# Substitutions in a nanobody against a eukaryotic inorganic diphosphatase

Target, inorganic diphosphatase: MEIATGEPFNPIKQDTKNGKLREYGWGEMMFNYGAMPQTWEDPSHTTEGTGCIGDNDPIDVVEIGTKQWRTGSVVQVKILGVLALIDDNETDWKVICINVEDHYAPMINDVADIEAHMPGCITAIHDWLRDYKLPQVNKYGYEGKCMGRDFAEATVAETHEFWKLLIEQRGGQATV

Starting binder, a nanobody numbered sequentially along the chain shown: EVQLVESGGGLVQAGGSLRLSCVASGIDISNHGLAWYRQPPGNERDWVATIRPDSTTYADSVKGRFTVSRDNAKNTLYLQMNSLEPEDTATYYCWDFNTEIWGQGTLVTVSS

Folding the sequences together gives this model.
Amino acid sequence: MEIATGEPFNPIKQDTKNGKLREYGWGEMMFNYGAMPQTWEDPSHTTEGTGCIGDNDPIDVVEIGTKQWRTGSVVQVKILGVLALIDDNETDWKVICINVEDHYAPMINDVADIEAHMPGCITAIHDWLRDYKLPQVNKYGYEGKCMGRDFAEATVAETHEFWKLLIEQRGGQATV
Amino acid sequence: EVQLVESGGGLVQAGGSLRLSCVASGIDISNHGLAWYRQPPGNERDWVATIRPDSTTYADSVKGRFTVSRDNAKNTLYLQMNSLEPEDTATYYCWDFNTEIWGQGTLVTVSS
Repeated sequence: MEIATGEPFNPIKQDTKNGKLREYGWGEMMFNYGAMPQTWEDPSHTTEGTGCIGDNDPIDVVEIGTKQWRTGSVVQVKILGVLALIDDNETDWKVICINVEDHYAPMINDVADIEAHMPGCITAIHDWLRDYKLPQVNKYGYEGKCMGRDFAEATVAETHEFWKLLIEQRGGQATV
Repeated sequence: EVQLVESGGGLVQAGGSLRLSCVASGIDISNHGLAWYRQPPGNERDWVATIRPDSTTYADSVKGRFTVSRDNAKNTLYLQMNSLEPEDTATYYCWDFNTEIWGQGTLVTVSS
């Protein structure tokens, strides 16, 4: 299980490339990057929307609240949506969430609320994840749509079930 | 118009069985991820089971009693519910991952 903290901080980027993320938003957007504990993207299963197997990692999360966290932080979040990134021909779920203590948290419960209160936020995340390995350009399942809260919650529940089966197999075989 | 329509709900005694159906129209669901949810009276909607082309997963509360399946020729998702308990009383909904569409629900009441 991997835990990572907020990495991308994009609102003050070099704009000479005409790819400035703030171009799509109404102000500075900050996001944190981490992993959801007790989840597993099982490489023996294929996601129909991507046509790809899981990447053998926990689900990654993008937390869109206004505070930056330190490396190793554990934060309680509200699940909002999910992007189905295809990275190295593997499904790499990116769950969009918000810290439950964030000032926007009471007003944001689904993807539509993100667009209403933080216009350009999803586009910024989408474009960053597509391009951060340039010259390699990542792709998306579901035509690049950020799927909603119900989709995201079901994806997390399913990957948690995969994680439980993984742990049971190791426990049954090795008692460890 | 894309629709999911559940049926097969009703009143059943504890220990009994029911089979729910969810028929899709306006879209081919044969390659979709699909799920069953249930909403007990006065409570939030709870996940029950997911079926994808290569996998099925179940909530702990229904494992061993419920079986999800599909019939692609009929564009239909099924939930076979055995050994029903009063706690299974709920409105059952089907859900399609690809379109993010809910069905209207079918009520299951399990009497003691």

Structures and binding outcomes alike were computed from models of the interface, and none has been measured.

## CDR2 and the aromatic residues of CDR3

The first round made one substitution in CDR2 of the starting binder, D to L at position 54. The D54L variant was predicted to bind the target far worse than the parent, the term used here for the best design so far. In the parent, the side chain of binder D54 hydrogen-bonded to the backbone of T46, in a target loop that also contains S44, H45 and E48. Leucine is nonpolar and cannot make that bond, which probably contributed to the loss. The variant could not be placed on the target with any confidence, so its own contacts remain unknown. The starting binder stayed the parent.

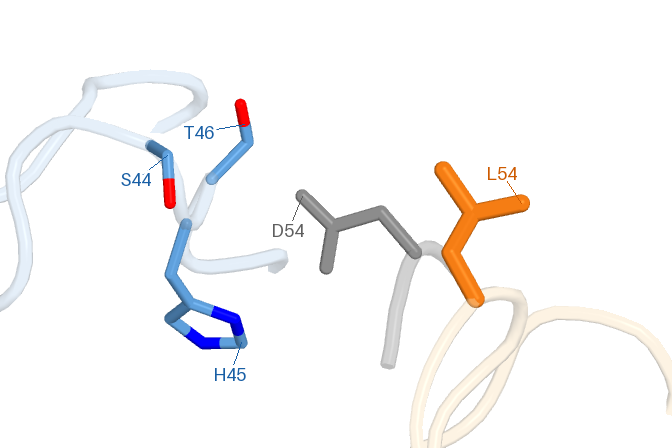
Close-up of D to L at position 54 of the binder, with the old side chain in gray, the new one in orange and target residues S44, H45 and T46 in blue. Only one of the repeated predictions is pictured each time, with dashes for its possible hydrogen bonds; only those that persist from model to model count as bonds in the text.

The second round moved to CDR3 and changed F to Y at position 97. The F97Y variant was predicted to be a much weaker binder than the parent. Binder F97 had rested against F151 and A154, two nonpolar residues in a helical part of the target. Tyrosine keeps the aromatic ring but adds a polar hydroxyl, and a likely reason for the drop is that this group was poorly suited to such greasy surroundings. No reliable placement emerged to show where the new side chain went. The substitution was dropped.

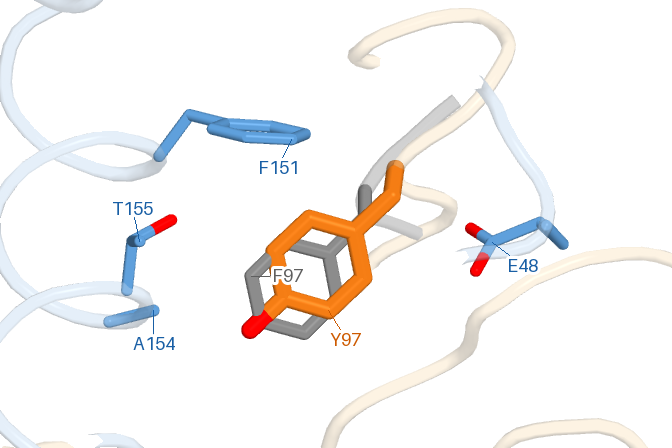
Close-up of F to Y at position 97 of the binder, with target residues E48, F151, A154 and T155.

The third round combined two substitutions, R to N at position 52 in CDR2 and W to Y at position 95 in CDR3. Where both were made, the binder's predicted affinity fell steeply. Binder R52 had formed salt bridges with target residues E48 and E158 and also lay against E158, while binder W95 had covered D150 and F151. Asparagine carries no charge, so it could not replace the salt bridges, and this may have been part of the problem. The two changes were made together, however, and the round cannot divide the loss between them. The model of the variant was too uncertain to read contacts from, and the parent was unchanged.

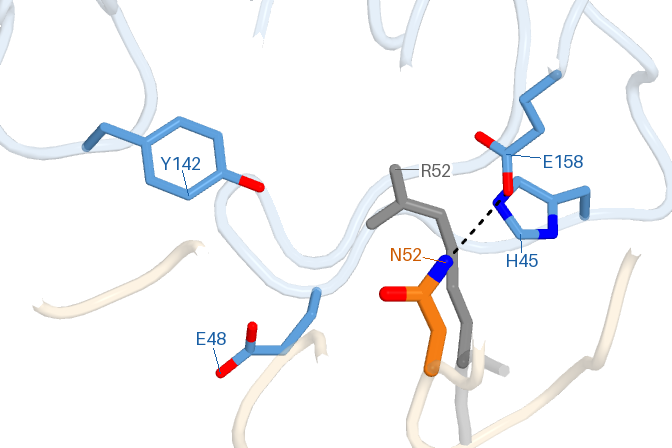
Close-up of R to N at position 52 of the binder, with target residues H45, E48, Y142 and E158.

## The end of CDR3, the start of CDR2 and CDR1

The fourth round substituted E to P at position 100, near the end of CDR3. The E100P variant was predicted to bind the target worse than the parent, a plain loss rather than a drastic one. Binder E100 had been busy: it formed a salt bridge with target K145, lay against M147 and hydrogen-bonded to the backbone of G148, all in one target loop. Proline has neither the negative charge nor a polar side chain, so it could supply neither the salt bridge nor the hydrogen bond, which plausibly explains the result. Its actual position was not predicted with confidence. E100 was kept.

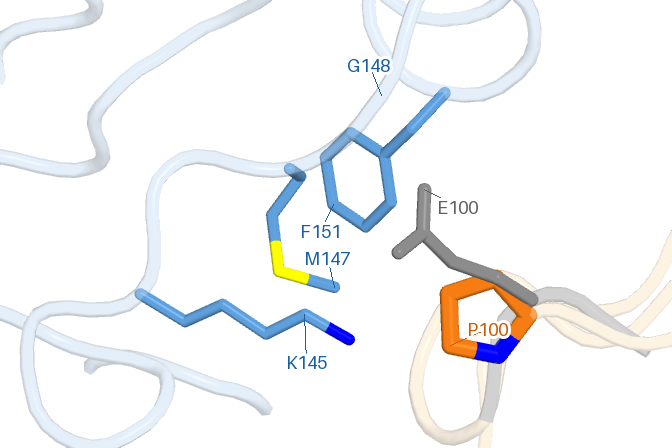
Close-up of E to P at position 100, with the variant laid onto the earlier design's pose and target residues K145, M147, G148 and F151.

The fifth round changed G to V at position 33 in CDR1. The G33V variant was predicted to be a far weaker binder than the parent. Binder G33 had offered a hydrogen bond from its own backbone to target E48. Valine has a backbone too, so the substitution did not remove the bonding group itself; the more likely trouble is the added bulk of its side chain where glycine has none. With no dependable pose for the variant, that remains an inference. Glycine stayed in the parent.

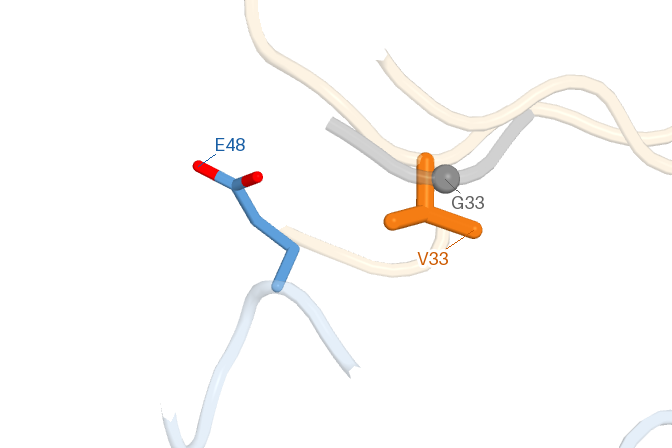
Close-up of G to V at position 33 of the binder, with target residue E48.

The sixth round paired R to W at position 52 with E to F at position 100. Where the pair was introduced, the predicted affinity dropped sharply. The parent's R52 had bridged target residues E48 and E158, and its E100 had bridged K145 and bonded to the backbone of G148. Tryptophan and phenylalanine are both large, aromatic and uncharged, so the variant gave up charge pairing at both places, a probable source of the loss. How much each substitution cost cannot be told from the pair, and the modelled placement was not trustworthy. Neither was carried forward.

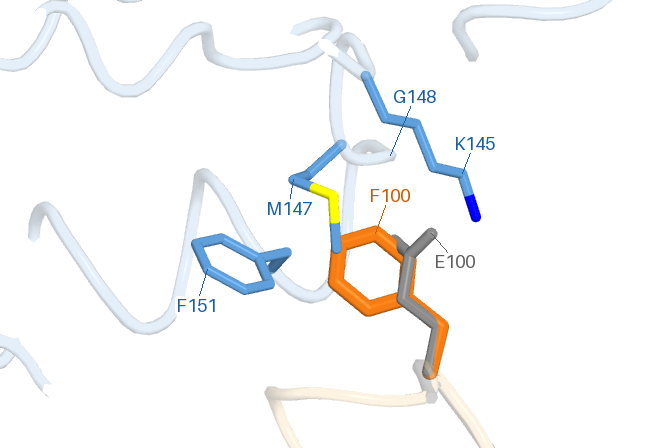
Close-up of E to F at position 100, with the variant laid onto the earlier design's pose and target residues K145, M147, G148 and F151.

The seventh round made a much smaller change at position 100, E to D. The E100D variant was predicted to bind the target far worse. Aspartate has the same negative charge as glutamate, so loss of charge cannot be the reason here. Its side chain is shorter, and it may not have reached K145, M147 and G148 of the target as the parent's glutamate did. The prediction gave no firm pose with which to check this. Glutamate was retained.

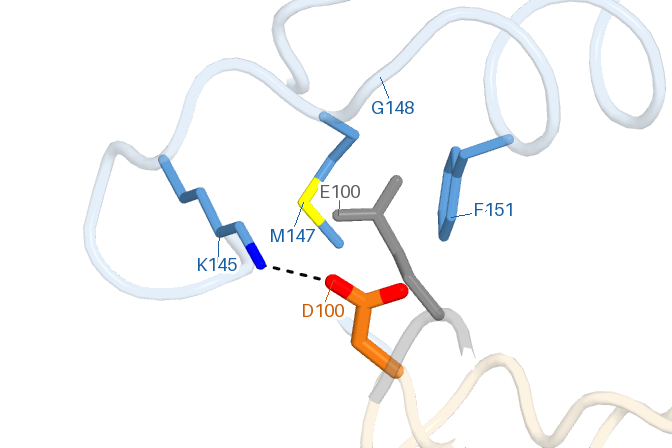
Close-up of E to D at position 100 of the binder, with target residues K145, M147, G148 and F151.

The eighth round joined D to L at position 54 with E to V at position 100. The double variant was predicted to be a much weaker binder than the parent. It replaced two acidic side chains with nonpolar ones, putting at risk the hydrogen bond from D54 to the backbone of target T46 and the salt bridge from E100 to target K145. D to L had already been costly on its own, but the share due to valine could not be isolated here. The pose was again uncertain, and the starting binder remained the parent.

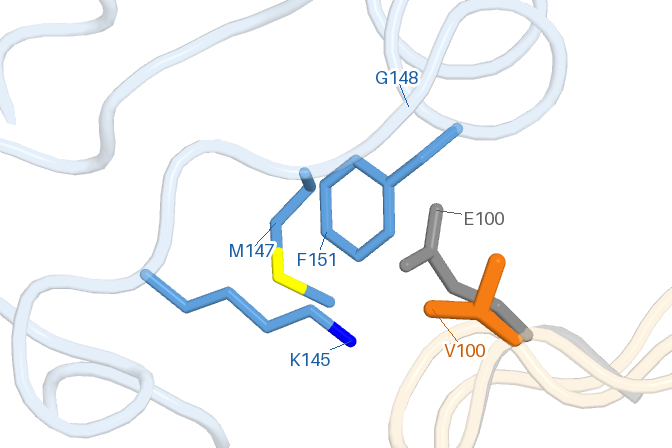
Close-up of E to V at position 100, with the variant laid onto the earlier design's pose and target residues K145, M147, G148 and F151.

## CDR1 and the far side of CDR2

The ninth round combined D to T at position 28 in CDR1 with T to V at position 57 in CDR2. Where these two were made, the binder's predicted affinity climbed. Position 28 had no steady contact with the target before or after. At position 57, threonine had lain against target residues E158 and E161; valine kept both and added F162. Nonpolar valine probably suits the aromatic F162 better than threonine does, although the two substitutions were not separated and the gain cannot be assigned to one of them. Both were carried forward, and this double variant became the parent.

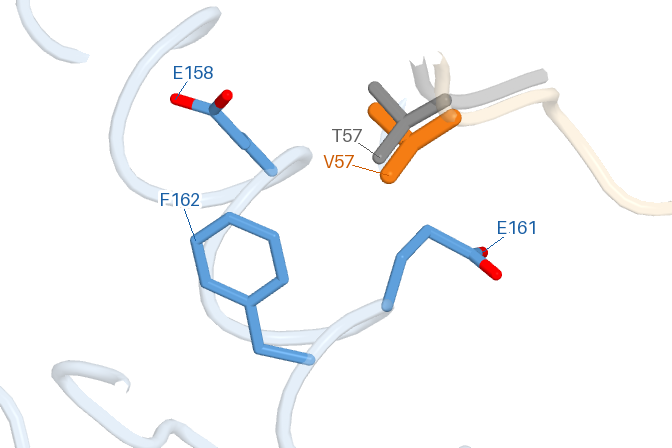
Close-up of T to V at position 57 of the binder, with target residues E158, E161 and F162.

The tenth round changed H to R at position 32 in CDR1. The H32R variant was predicted to bind the target better than the parent. Both histidine and arginine made only slight contact with target E48, so the direct contacts do not account for the gain. An arginine's positive charge near that glutamate may have helped. Elsewhere, binder D54 gained contact with target H45, binder W47 shifted from E161 to A154, and binder W102 lost its hydrogen bond to D150, a mixture that does not settle the matter. R32 was kept, along with T28 and V57.

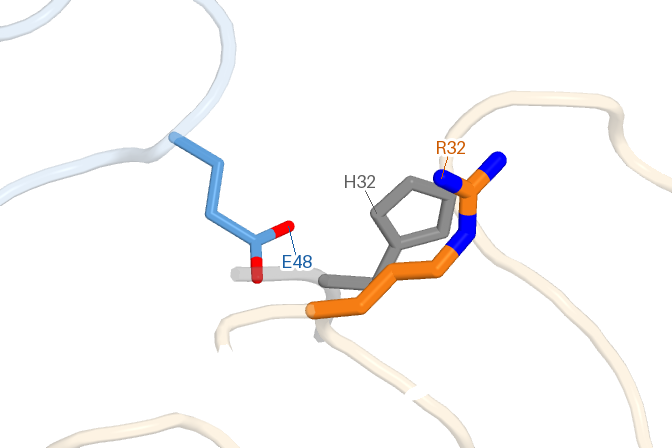
Close-up of H to R at position 32 of the binder, with target residue E48.

## CDR3 and the base of CDR2 in the new parent

The eleventh round returned to position 97 and tried F to Y in the improved parent. The F97Y variant was again predicted to be a far weaker binder. The parent's phenylalanine still rested on target residues F151 and A154, and the same explanation fits: a hydroxyl was probably unwelcome beside these nonpolar side chains. The changes at positions 28, 32 and 57 had not made tyrosine tolerable. No clear placement was obtained, and phenylalanine stayed.

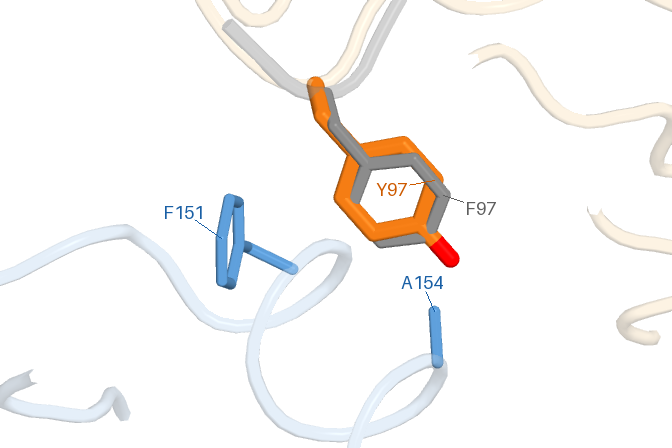
Close-up of F to Y at position 97 of the binder, with target residues F151 and A154.

The twelfth round made E to V at position 100 on its own. Where it was made, the binder's predicted affinity fell heavily. This isolated the valine that had earlier been tested beside D54L, and showed it to be costly by itself, at least in this parent. Valine has no charge to pair with target K145 and no polar side-chain group to bond with the backbone of G148, which likely explains the fall. The pose was too unsure to reveal any new contacts. The parent did not change.

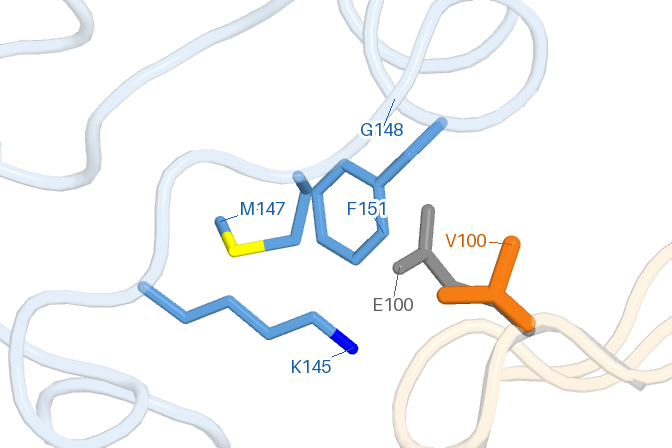
Close-up of E to V at position 100 of the binder, with target residues K145, M147, G148 and F151.

The thirteenth round substituted T to M at position 50, at the base of CDR2. The T50M variant was predicted to bind the target far better than the parent. Threonine had made only glancing contact with target residues A154 and E158, whereas methionine lay firmly against both. Its longer, nonpolar side chain probably filled space that threonine had left open. Binder E100 also gained contact with F151, W47 returned from A154 to E161, and W102 regained its hydrogen bond to D150. In exchange, binder Y37 lost a hydrogen bond to the backbone of D150, and V57 lost contact with E158. M50 was carried forward in a new parent.

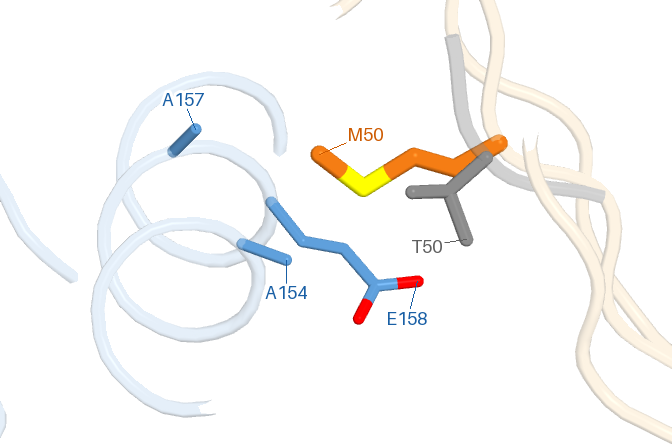
Close-up of T to M at position 50 of the binder, with target residues A154, A157 and E158.

## The charged residues R52 and E100

The fourteenth round combined R to S at position 52 with E to D at position 100. The double variant was predicted to be a much weaker binder than the parent. Serine is small and uncharged, so it could not maintain the salt bridges from R52 to target residues E48 and E158. Aspartate kept its charge but was shorter than glutamate, and it had already failed alone in the starting binder. Both changes may have contributed, in proportions this round cannot reveal, and the variant's pose was not reliable. The parent stood.

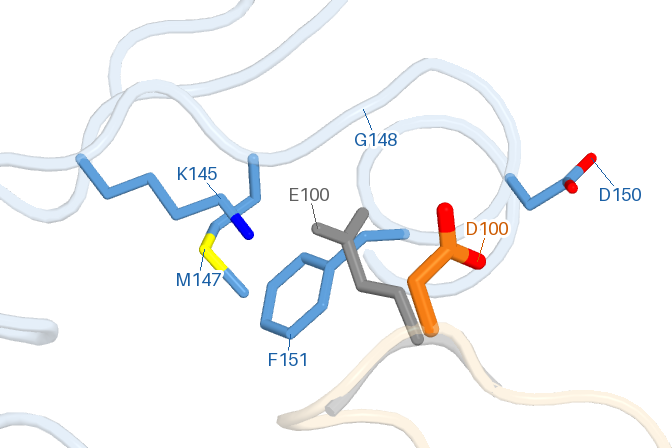
Close-up of E to D at position 100, with the variant laid onto the earlier design's pose and target residues K145, M147, G148, D150 and F151.

The fifteenth round tested position 52 alone, R to Y. Where tyrosine was introduced, the predicted affinity fell far below the parent's. Tyrosine is sizeable and can form hydrogen bonds, but it lacks the positive charge with which arginine had paired with target residues E48 and E158. That missing charge is the likeliest reason for the loss, though no convincing pose was available to confirm it. Arginine was kept.

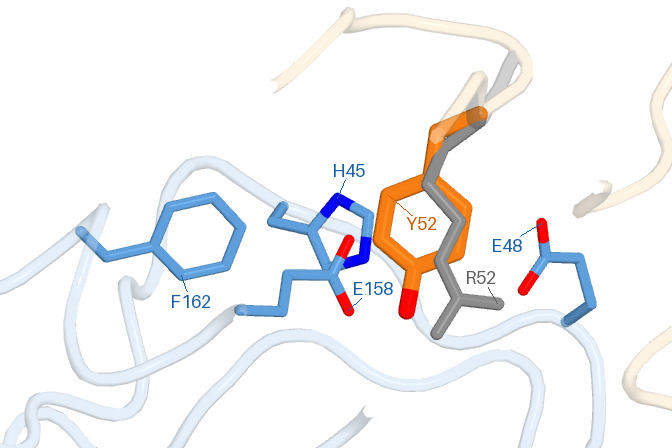
Close-up of R to Y at position 52, with the variant laid onto the earlier design's pose and target residues H45, E48, E158 and F162.

The sixteenth round changed E to Q at position 100. The E100Q variant was predicted to bind the target far worse. Here the contacts could be compared directly: glutamine still lay against target residues M147 and F151 and still hydrogen-bonded to the backbone of G148, but the salt bridge with K145 was gone. Glutamine is close to glutamate in size and lacks its charge, so the loss points to the charge pairing as important. The parent kept its glutamate.

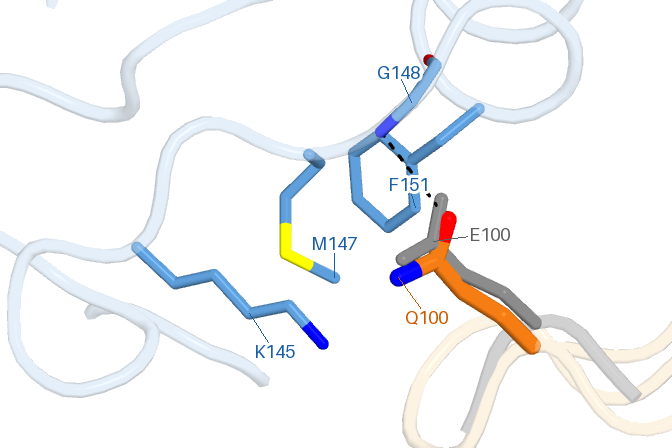
Close-up of E to Q at position 100 of the binder, with target residues K145, M147, G148 and F151.

## The best design

The best design overall was the parent from the thirteenth round, carrying T28, R32, M50 and V57. It was predicted to bind far better than the starting binder.

Best binder: EVQLVESGGGLVQAGGSLRLSCVASGITISNRGLAWYRQPPGNERDWVAMIRPDSTVYADSVKGRFTVSRDNAKNTLYLQMNSLEPEDTATYYCWDFNTEIWGQGTLVTVSS

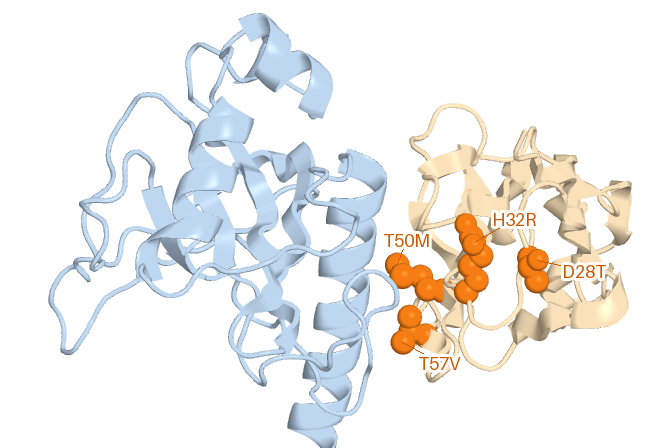
The whole final complex, with the target in pale blue, the binder in pale orange and the side chains that differ from the start shown as orange spheres.

## What this target wants from a binder

The predictions favored a binder that answers the target's charges on both sides of a nonpolar patch. At position 52, arginine paired with target residues E48 and E158. Tyrosine failed there alone, while asparagine, tryptophan and serine failed only in company with other changes, so the case against those three is less direct. At position 100, glutamate was preferred to every alternative tried. Glutamine, with similar size but no charge, and aspartate, with the charge but less length, each failed alone, which suggests that the site wants both a negative charge and enough reach to meet K145 and G148. Proline and valine also lost alone; phenylalanine was tested only in a pair.

Between these charged contacts, the target's F151 and A154 favored nonpolar side chains. Phenylalanine was preferred to tyrosine at position 97 in two different parents, and methionine at position 50 brought a large predicted gain by lying against A154 and E158. Tryptophan at position 95 also covered this area, but its replacement was tested only alongside a change at position 52, so its importance is unproven.

At the target's 44 to 48 loop, the predictions favored an aspartate at position 54, able to hydrogen-bond to the backbone of T46, and a glycine at position 33, where added bulk appeared harmful. Arginine at position 32 was favored too, for reasons the contacts leave open. Valine at position 57 came with a gain shared with threonine at position 28, so neither can be credited separately. In the final model V57 touched only E161, making its early contact with F162 a weak basis for a rule.

For this target, then, the predictions advise against removing or shortening the charged side chains that meet E48, E158 and K145, placing a hydroxyl against F151 and A154, or crowding the glycine beside E48. They favor looking for gains where a side chain makes only slight contact, as at position 50, and filling that space with a nonpolar group of suitable size.